Sequence variation at an antibody interface with a DUF4186 protein

The target is a DUF4186 domain-containing protein from Bacillota, of which the sequence here may be a single domain. Its site is a mostly helical surface, addressed by an antibody Fv with a heavy chain (HC) and a light chain (LC). All structures and binding effects described here are computed rather than measured.

Target sequence: MNLTIYNNVINKLQKSKFRSSFKLKQKDIDYINEKGMSMIKRHAVDFINQKLAPANPENDGKQTPMKNHPVFIAMHACACCCRTCLYKWHKIPMNKELTKDEKNYIYGLLIYWIILEYKKHL

Starting design: VH: EVQLVESGAEVKKPGSSVKVSCKASGDTSTGFSMSWVRQAPGQGLEWMGGIIPLVGETNYAQKFQGRVTITADESTSTAYMELSSLRSEDTAVYYCARFPAGRGTNIEKVLENFVWGQGTTVTVSS VL: QSALTQPASVSGSLGQSVTISCTGSSSDVGNLKFVSWYQQHPGKAPNLMIYDTNRASGVSNRFSGSKSGNTASLTISGLQAEDEADYYCSSRTSSNLWVFGGGTKLTVL

In silico complex, binder last:
């Protein structure tokens, strides 16, 4: 049932050429294999809290990555990369700290997208 | 130096079920399939099914679909295989084996994912 | 009948070379990808010898693997007494299932 919601959102995002262009590559899969899904999930929580959760995030949640991280790729693919994207694509209000429910929604969507991409490399 | 240690030998009656465990130690990689392969006396190797614990995906050979259930507990690094409705033809050695889940780009790492347990003998007799 | 076909037996004399074939015969296994070769001595678990064309750690360079079309081959050169064993090929199907060949008994004469 929660997966039905995420599938509907991902299907909508797949209609965008920009959003559908984001994919995990083999080196991202290798990174997930090395770190384990538990660590990826922890990174997702940290990035949501640090980059998105504040009412007015520094740099509007934009990331200055040292390398491509599976969570950062997922954030772009799922239109969860900044507060403007969260508003446009997910109807999450700007200028207000994310609620617990909003964080959980974003987290679940990102992890689900990563799992779908991981399965494509099986 | 990953090791797979299986649970001990079992003697079962026809119609019952058996559940074999497989505990992994010494492992840092998570990109594998934990599979079960059996070998009846004097016969060849037969893949039964497997689980990819990282994403929870299970696959079963057609022959065992409906009778086999494979699960994993990541917190204890243990996989389980349960085979129901046992018959005398299910008498075999049951190996847990670890195979690569995907391609991987580092061949040395991929090769490390090929590990076999010692085998669990299951005898089905009345 | 396995989806991977191996000869039931092969033989060779000490110092000779032998080749064991493994042919995919079903639509699910028609194009072999990353074939594994296992050696099994009586009473022991199988040991990986070759994955695709890569030897497992500690495996002699007398063992080599190749593939052409839907047939993979294991070649053992310079046969030694300890090479006498059962040999299995294995491959993954397009549906992420694994299959094993029926096995080949190698006799060293």
């Amino acid at each position: 049932m929660n997966l039905t919601i995420y599938n509907n959102v991902i299907n909508k995002l797949q209609k965008s050429k920009f959003r559908s262009s984001f994919k995990l590559k083999q080196k991202d899969i290798d990174y997930i294999n090395e770190k384990g899904m538990s660590m990826i999930k922890r990174h997702a929580v940290d990035f949501i809290n640090q980059k998105l959760a504040p009412a007015n995030p520094e740099n509007d949640g934009k990331q200055t990555p040292m390398k491509n991280h599976p969570v950062f790729i997922a954030m772009h693919a799922c239109a969860c990369c900044c507060r403007t994207c969260l508003y446009k694509w997910h109807k999450i209000p700007m200028n207000k700290e994310l609620t617990k429910d909003e964080k959980n929604y974003i987290y679940g969507l990102l992890i689900y997208w990563i799992i779908l991409e991981y399965k494509k490399h099986l | 130096e990953v090791q797979l240690v299986e649970s001990g030998a079992e003697v079962k009656k026809p119609g019952s079920s058996v559940k074999v465990s497989c505990k992994a130690s010494g492992d840092t990689s998570t990109g594998f399939s934990m599979s079960w392969v059996r070998q009846a006396p004097g016969q060849g190797l037969e893949w039964m099914g497997g689980i990819i614990p990282l994403v929870g995906e299970t696959n079963y050979a057609q022959k065992f679909q409906g009778r086999v259930t494979i699960t994993a507990d990541e917190s204890t690094s243990t996989a389980y295989m349960e085979l129901s409705s046992l018959r005398s033809e299910d008498t075999a050695v049951y190996y847990c084996a670890r195979f690569p889940a995907g391609r991987g780009t580092n061949i040395e790492k991929v090769l490390e994912n090929f590990v076999w347990g010692q085998g669990t003998t299951v005898t089905v007799s009345s | 009948q396995s989806a991977l076909t191996q000869p039931a037996s092969v033989s060779g004399s000490l110092g000779q070379s032998v080749t064991i074939s493994c042919t995919g015969s079903s639509s699910d296994v028609g194009n072999l990808k990353f074939v594994s070769w296992y050696q099994q001595h009586p009473g022991k678990a199988p040991n990986l010898m070759i994955y695709d064309t890569n030897r497992a750690s500690g495996v002699s360079n007398r063992f080599s693997g190749s593939k052409s079309g839907n047939t993979a081959s294991l070649t053992i050169s310079g046969l030694q007494a300890e090479d006498e064993a059962d040999y299995y090929c294995s491959s993954r199907t397009s549906s992420n299932l694994w299959v094993f060949g029926g096995g080949t008994k190698l006799t060293v004469l």

Numbering runs sequentially along each chain, without an antibody scheme, and residues lacking an HC or LC label belong to the target. Each step mutates the best design so far, the parent, and is compared with it.

The first step combines HC E57L and HC T105R. The glutamate grazes K119 and L122, while the threonine rests against Q26 and hydrogen-bonds to D30. The pair is predicted to be tolerated, with no net gain, so the parent stays. The arginine lies against Q26 and K27 and forms a salt bridge with D30, while the leucine only brushes L122. The salt bridge may add little over the hydrogen bond, or the mutations may offset each other.

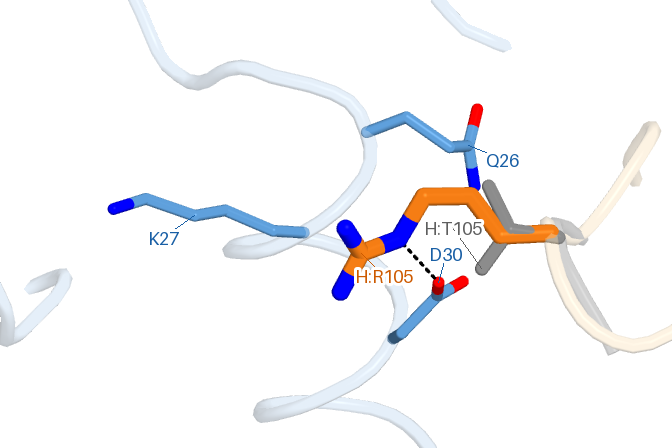
HC T105R, with the old side chain in gray, the new in orange, and target Q26, K27 and D30 in blue. In every panel, a dashed line is a polar contact in that particular model; the text counts only contacts that most of the models share.

HC R103K alters a CDR-H3 arginine in faint contact with Q26 and H121. Predicted binding is essentially unchanged, and the mutation is not kept. Lysine still skims Q26, and a peripheral exchange that preserves charge probably disturbs little.

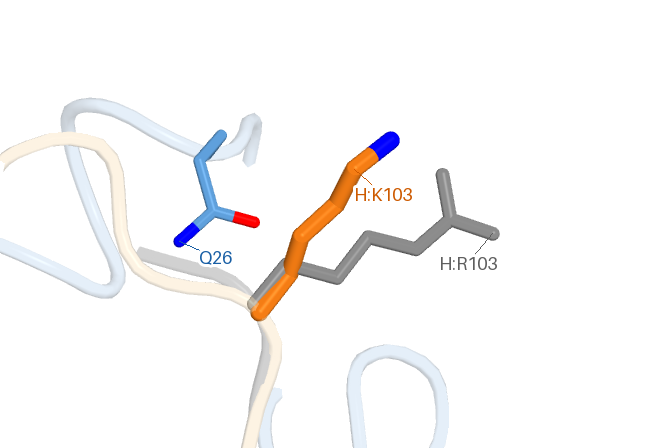
HC R103K beside target Q26.

HC V55Q replaces a CDR-H2 valine seated against I115, Y118 and K119. It is predicted to be severely damaging. No reliable pose emerges, but a polar amide is plausibly ill suited to a patch formed by isoleucine, an aromatic ring and the hydrocarbon stem of lysine.

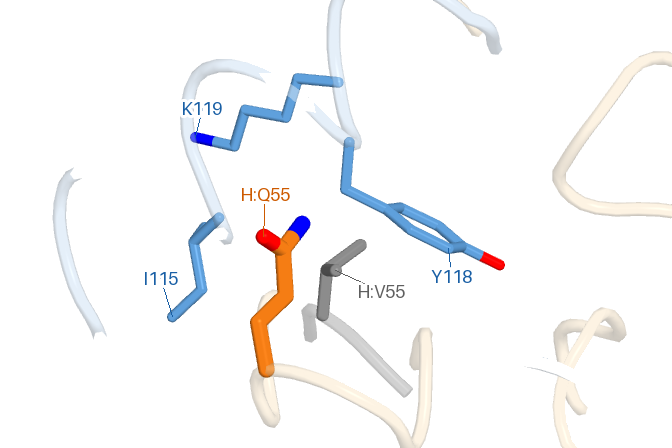
HC V55Q with target I115, Y118 and K119.

The next step pairs HC A101I with LC R92L, at two residues that only just reach L122. The predicted damage is large. The complex cannot be modelled with confidence, leaving both added bulk and lost charge as possible causes.

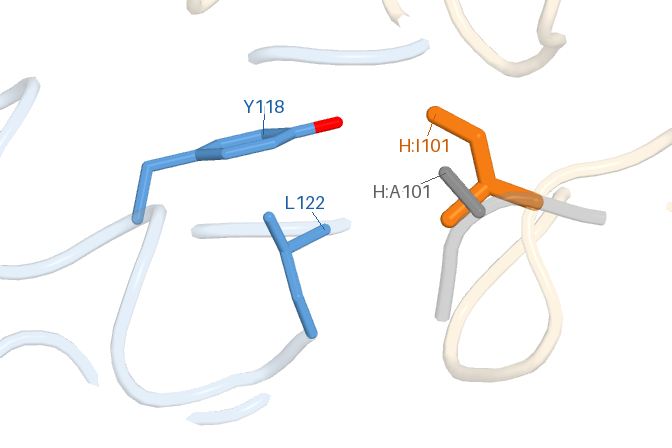
HC A101I near target Y118 and L122.

HC A101L changes the same alanine, together with HC G104N at a glycine lightly touching Q26 and D30. This combination is predicted to be damaging. Its pose is also uncertain, so crowding of CDR-H3 by two larger side chains is only a conjecture.

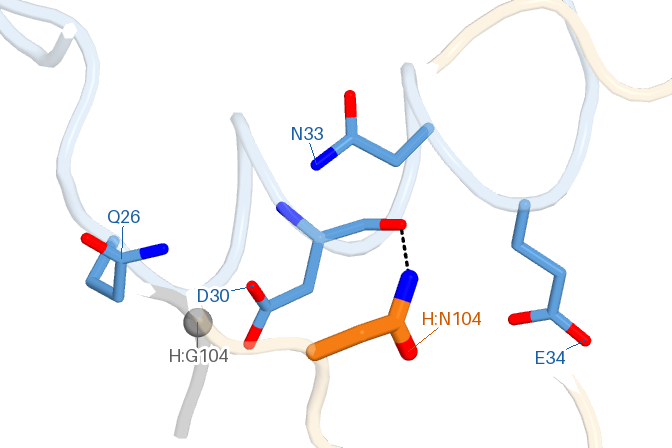
HC G104N with target Q26, D30, N33 and E34.

HC L54F and HC V55Y place aromatic rings where leucine meets I32, M37 and Y118 and valine meets I115, Y118 and K119. Together they are predicted to be strongly damaging. There is no dependable structure to inspect, although the rings may be too large for a surface that accommodates aliphatic side chains.

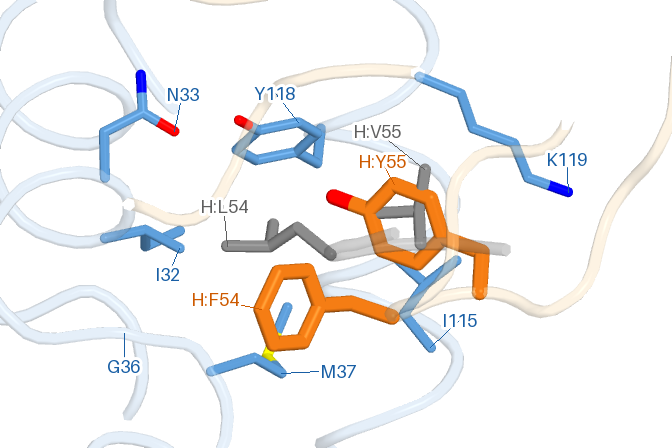
HC L54F and HC V55Y with target I32, M37, I115, Y118 and K119.

HC S29Y, at a CDR-H1 serine that grazes N33, is combined with HC V55I, at the valine against I115, Y118 and K119. The pair is predicted to be highly advantageous and becomes the parent. The tyrosine hydrogen-bonds to N33 and lies over N33 and E34, while isoleucine keeps the valine's partners. Elsewhere, HC L54 gains contact with G36, HC E57 a salt bridge with K119, and HC T105 a backbone hydrogen bond to D30. Fuller packing may seat the whole interface better, though neither mutation can be credited alone.

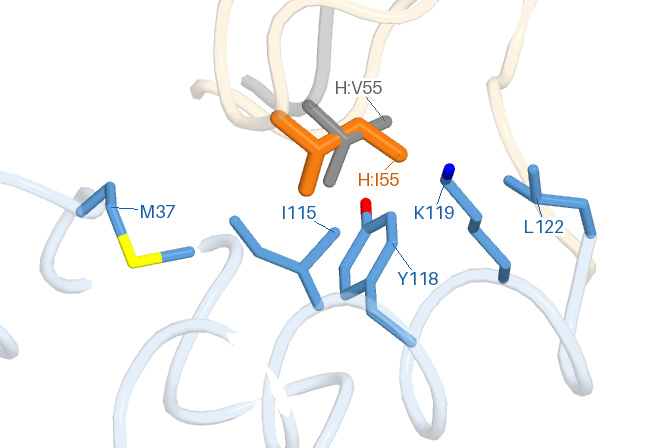
HC V55I among target M37, I115, Y118, K119 and L122.

HC G31A adds a methyl group to a CDR-H1 glycine that scarcely meets N33 and Y118. The mutation is predicted to be severely damaging. Alanine presses on N33, but HC T30 loses its backbone-to-backbone hydrogen bond with N33 and its contact with G36, and HC Y29 leaves E34. Even a small side chain seems to displace the loop, perhaps because the available space or backbone geometry requires glycine.

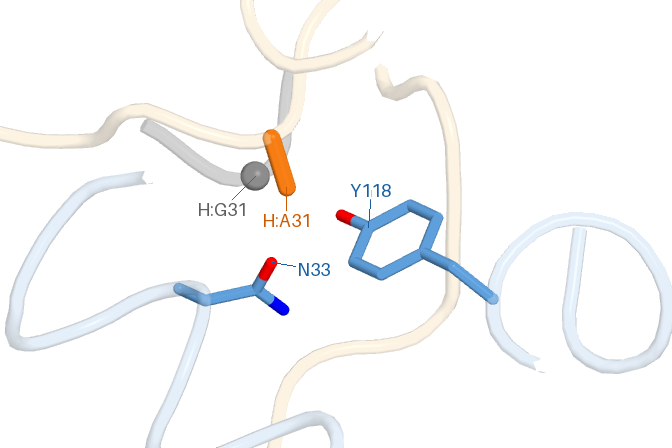
HC G31A beside target N33 and Y118.

HC I55L moves the branch point of the side chain facing I115, Y118 and K119. The predicted effect is damaging, and isoleucine stays. Leucine reaches the same residues, but neighbouring HC L54 loses G36. Shape apparently matters along with hydrophobicity, with branching at the beta carbon giving the better fit.

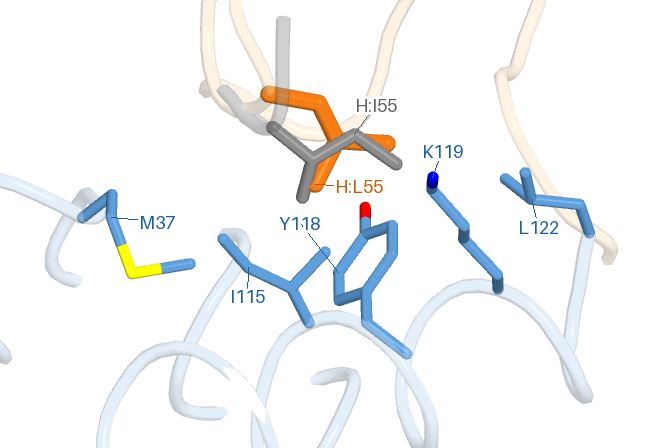
HC I55L among target M37, I115, Y118, K119 and L122.

HC G31S revisits the glycine near N33 and Y118, alongside HC N106R at an asparagine that brushes E34. Heavy damage to binding is predicted. Serine contacts N33 and arginine forms a salt bridge with E34, yet HC Y29 and HC T30 lose the same interactions as with alanine. That recurrence points to replacement of the glycine as the likely cause.

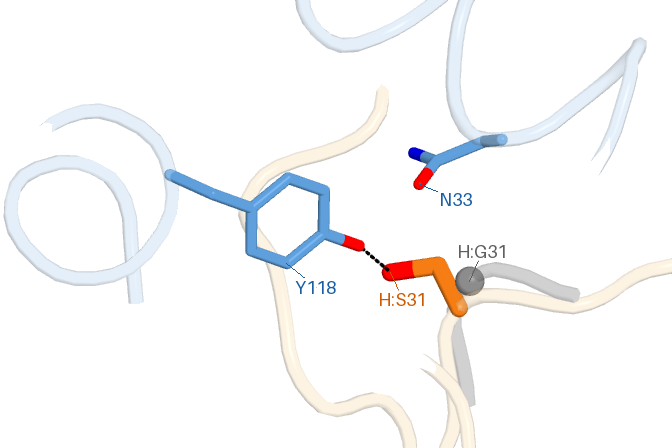
HC G31S beside target N33 and Y118.

HC T30N changes a threonine that sits against G36 and hydrogen-bonds to the N33 backbone through both its main chain and its side chain. It is predicted to be advantageous and is carried forward. Asparagine preserves these interactions and also packs against N33, which probably makes an existing anchor more snug.

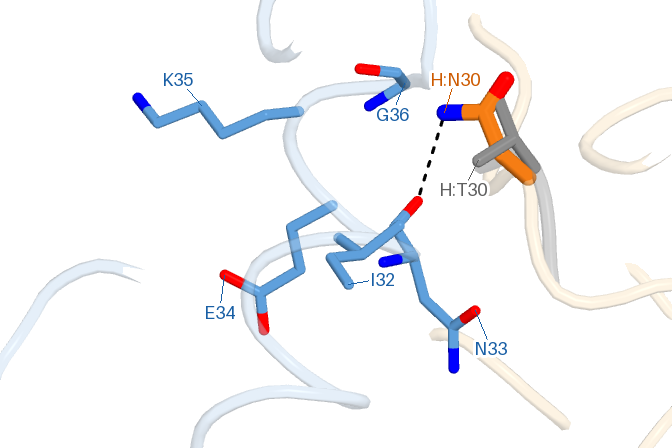
HC T30N along target I32, N33, E34, K35 and G36.

HC R103P is next paired with HC T105R. The original arginine skims Q26 and H121, and the threonine holds D30 through packing and hydrogen bonds. This step is predicted to be damaging. Proline makes a backbone hydrogen bond to Q26, and the new arginine contacts Q26 and K27, keeping the backbone bond to D30 and forming a salt bridge with it. LC R92 also settles against L122. These contacts do not explain the decline, but since HC T105R is tolerated in the earlier pairing, suspicion falls on proline's restriction of the loop.

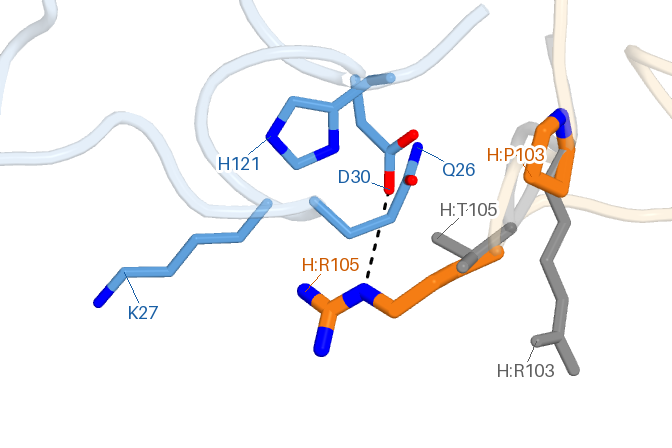
HC R103P and HC T105R with target Q26, K27, D30 and H121.

HC A101I returns with LC F34Y. In this parent the alanine lightly touches Y118 and L122, and the phenylalanine has no persistent target contact. The pair is predicted to be damaging. Isoleucine now packs against Y118 and L122, while tyrosine remains unengaged. Every variant enlarging HC A101 fares worse, suggesting limited room, although none tests that position alone.

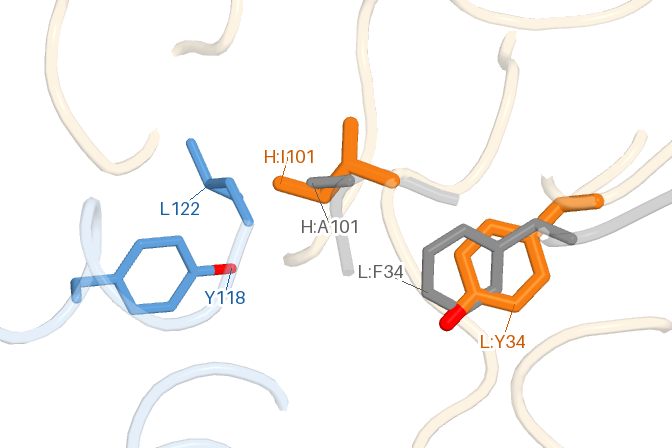
HC A101I and LC F34Y with target Y118 and L122.

HC G104S and LC R92K alter a glycine in marginal contact with Q26 and D30 and an arginine grazing L122. Predicted to be advantageous, both mutations pass into the parent. The new residues touch the same partners just as lightly, so the contacts neither explain the gain nor show which mutation supplies it.

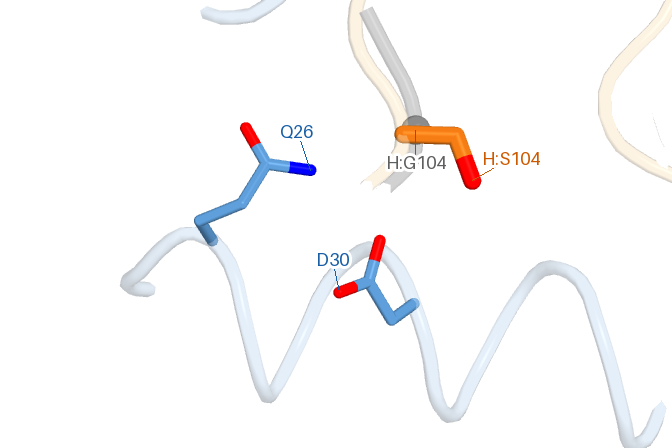
HC G104S near target Q26 and D30.

HC G102N and LC N96P replace a glycine that brushes H121 and L122 and an asparagine now only skimming L122. They are predicted to be tolerated, without benefit, and the parent is retained. HC N102 hydrogen-bonds to N33 and Y118, whereas the proline makes no lasting contact. The new bonds may merely repay the cost of shedding water, or the two effects may cancel.

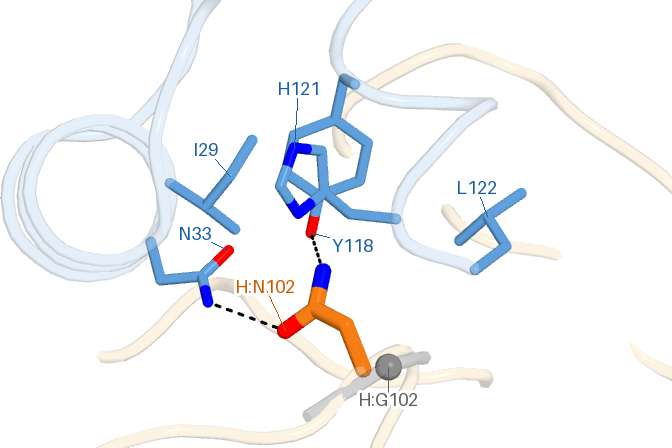
HC G102N with target I29, N33, Y118, H121 and L122.

The best design overall carries HC S29Y, HC T30N, HC V55I, HC G104S and LC R92K. It is predicted to bind far better than the start, and its interface is modelled with confidence.

Final design: VH: EVQLVESGAEVKKPGSSVKVSCKASGDTYNGFSMSWVRQAPGQGLEWMGGIIPLIGETNYAQKFQGRVTITADESTSTAYMELSSLRSEDTAVYYCARFPAGRSTNIEKVLENFVWGQGTTVTVSS VL: QSALTQPASVSGSLGQSVTISCTGSSSDVGNLKFVSWYQQHPGKAPNLMIYDTNRASGVSNRFSGSKSGNTASLTISGLQAEDEADYYCSSKTSSNLWVFGGGTKLTVL

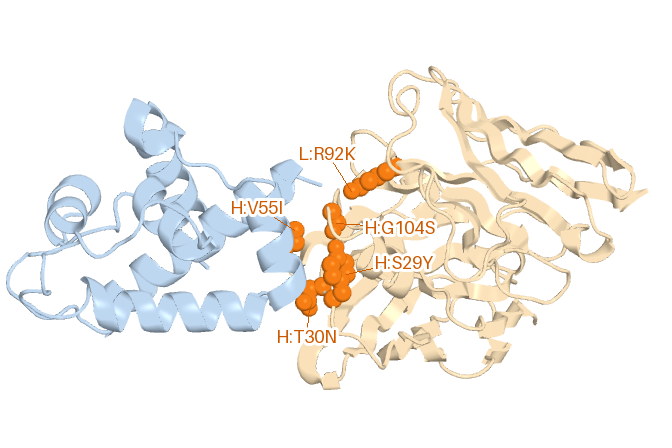
The final complex, with the target in pale blue, the binder in pale orange, and side chains differing from the start as orange spheres.

Against this target, the predictions favor an interface carried by the heavy chain. CDR-H2 supplies aliphatic packing, with HC I52 on L122, HC L54 on I32, G36, M37 and Y118, and beta-branched HC I55 on I115, Y118 and K119, beside a salt bridge from HC E57 to K119. CDR-H1 holds N33 with an aromatic HC Y29 and a hydrogen-bonding HC N30, and appears to need glycine at HC position 31. CDR-H3 adds hydrogen bonds from HC R103 to Q26 through the backbone, HC T105 to D30 and HC N106 to E34, while HC S104 and LC K92 are favored as a pair. The predictions disfavor replacing HC G31 and placing glutamine or leucine at HC position 55. On the weaker evidence of paired mutations, they also disfavor aromatic rings at HC positions 54 and 55, bulk at HC position 101 and proline at HC position 103. Preserving the close fit of CDR-H1 and CDR-H2 appears to matter more than adding salt bridges from CDR-H3.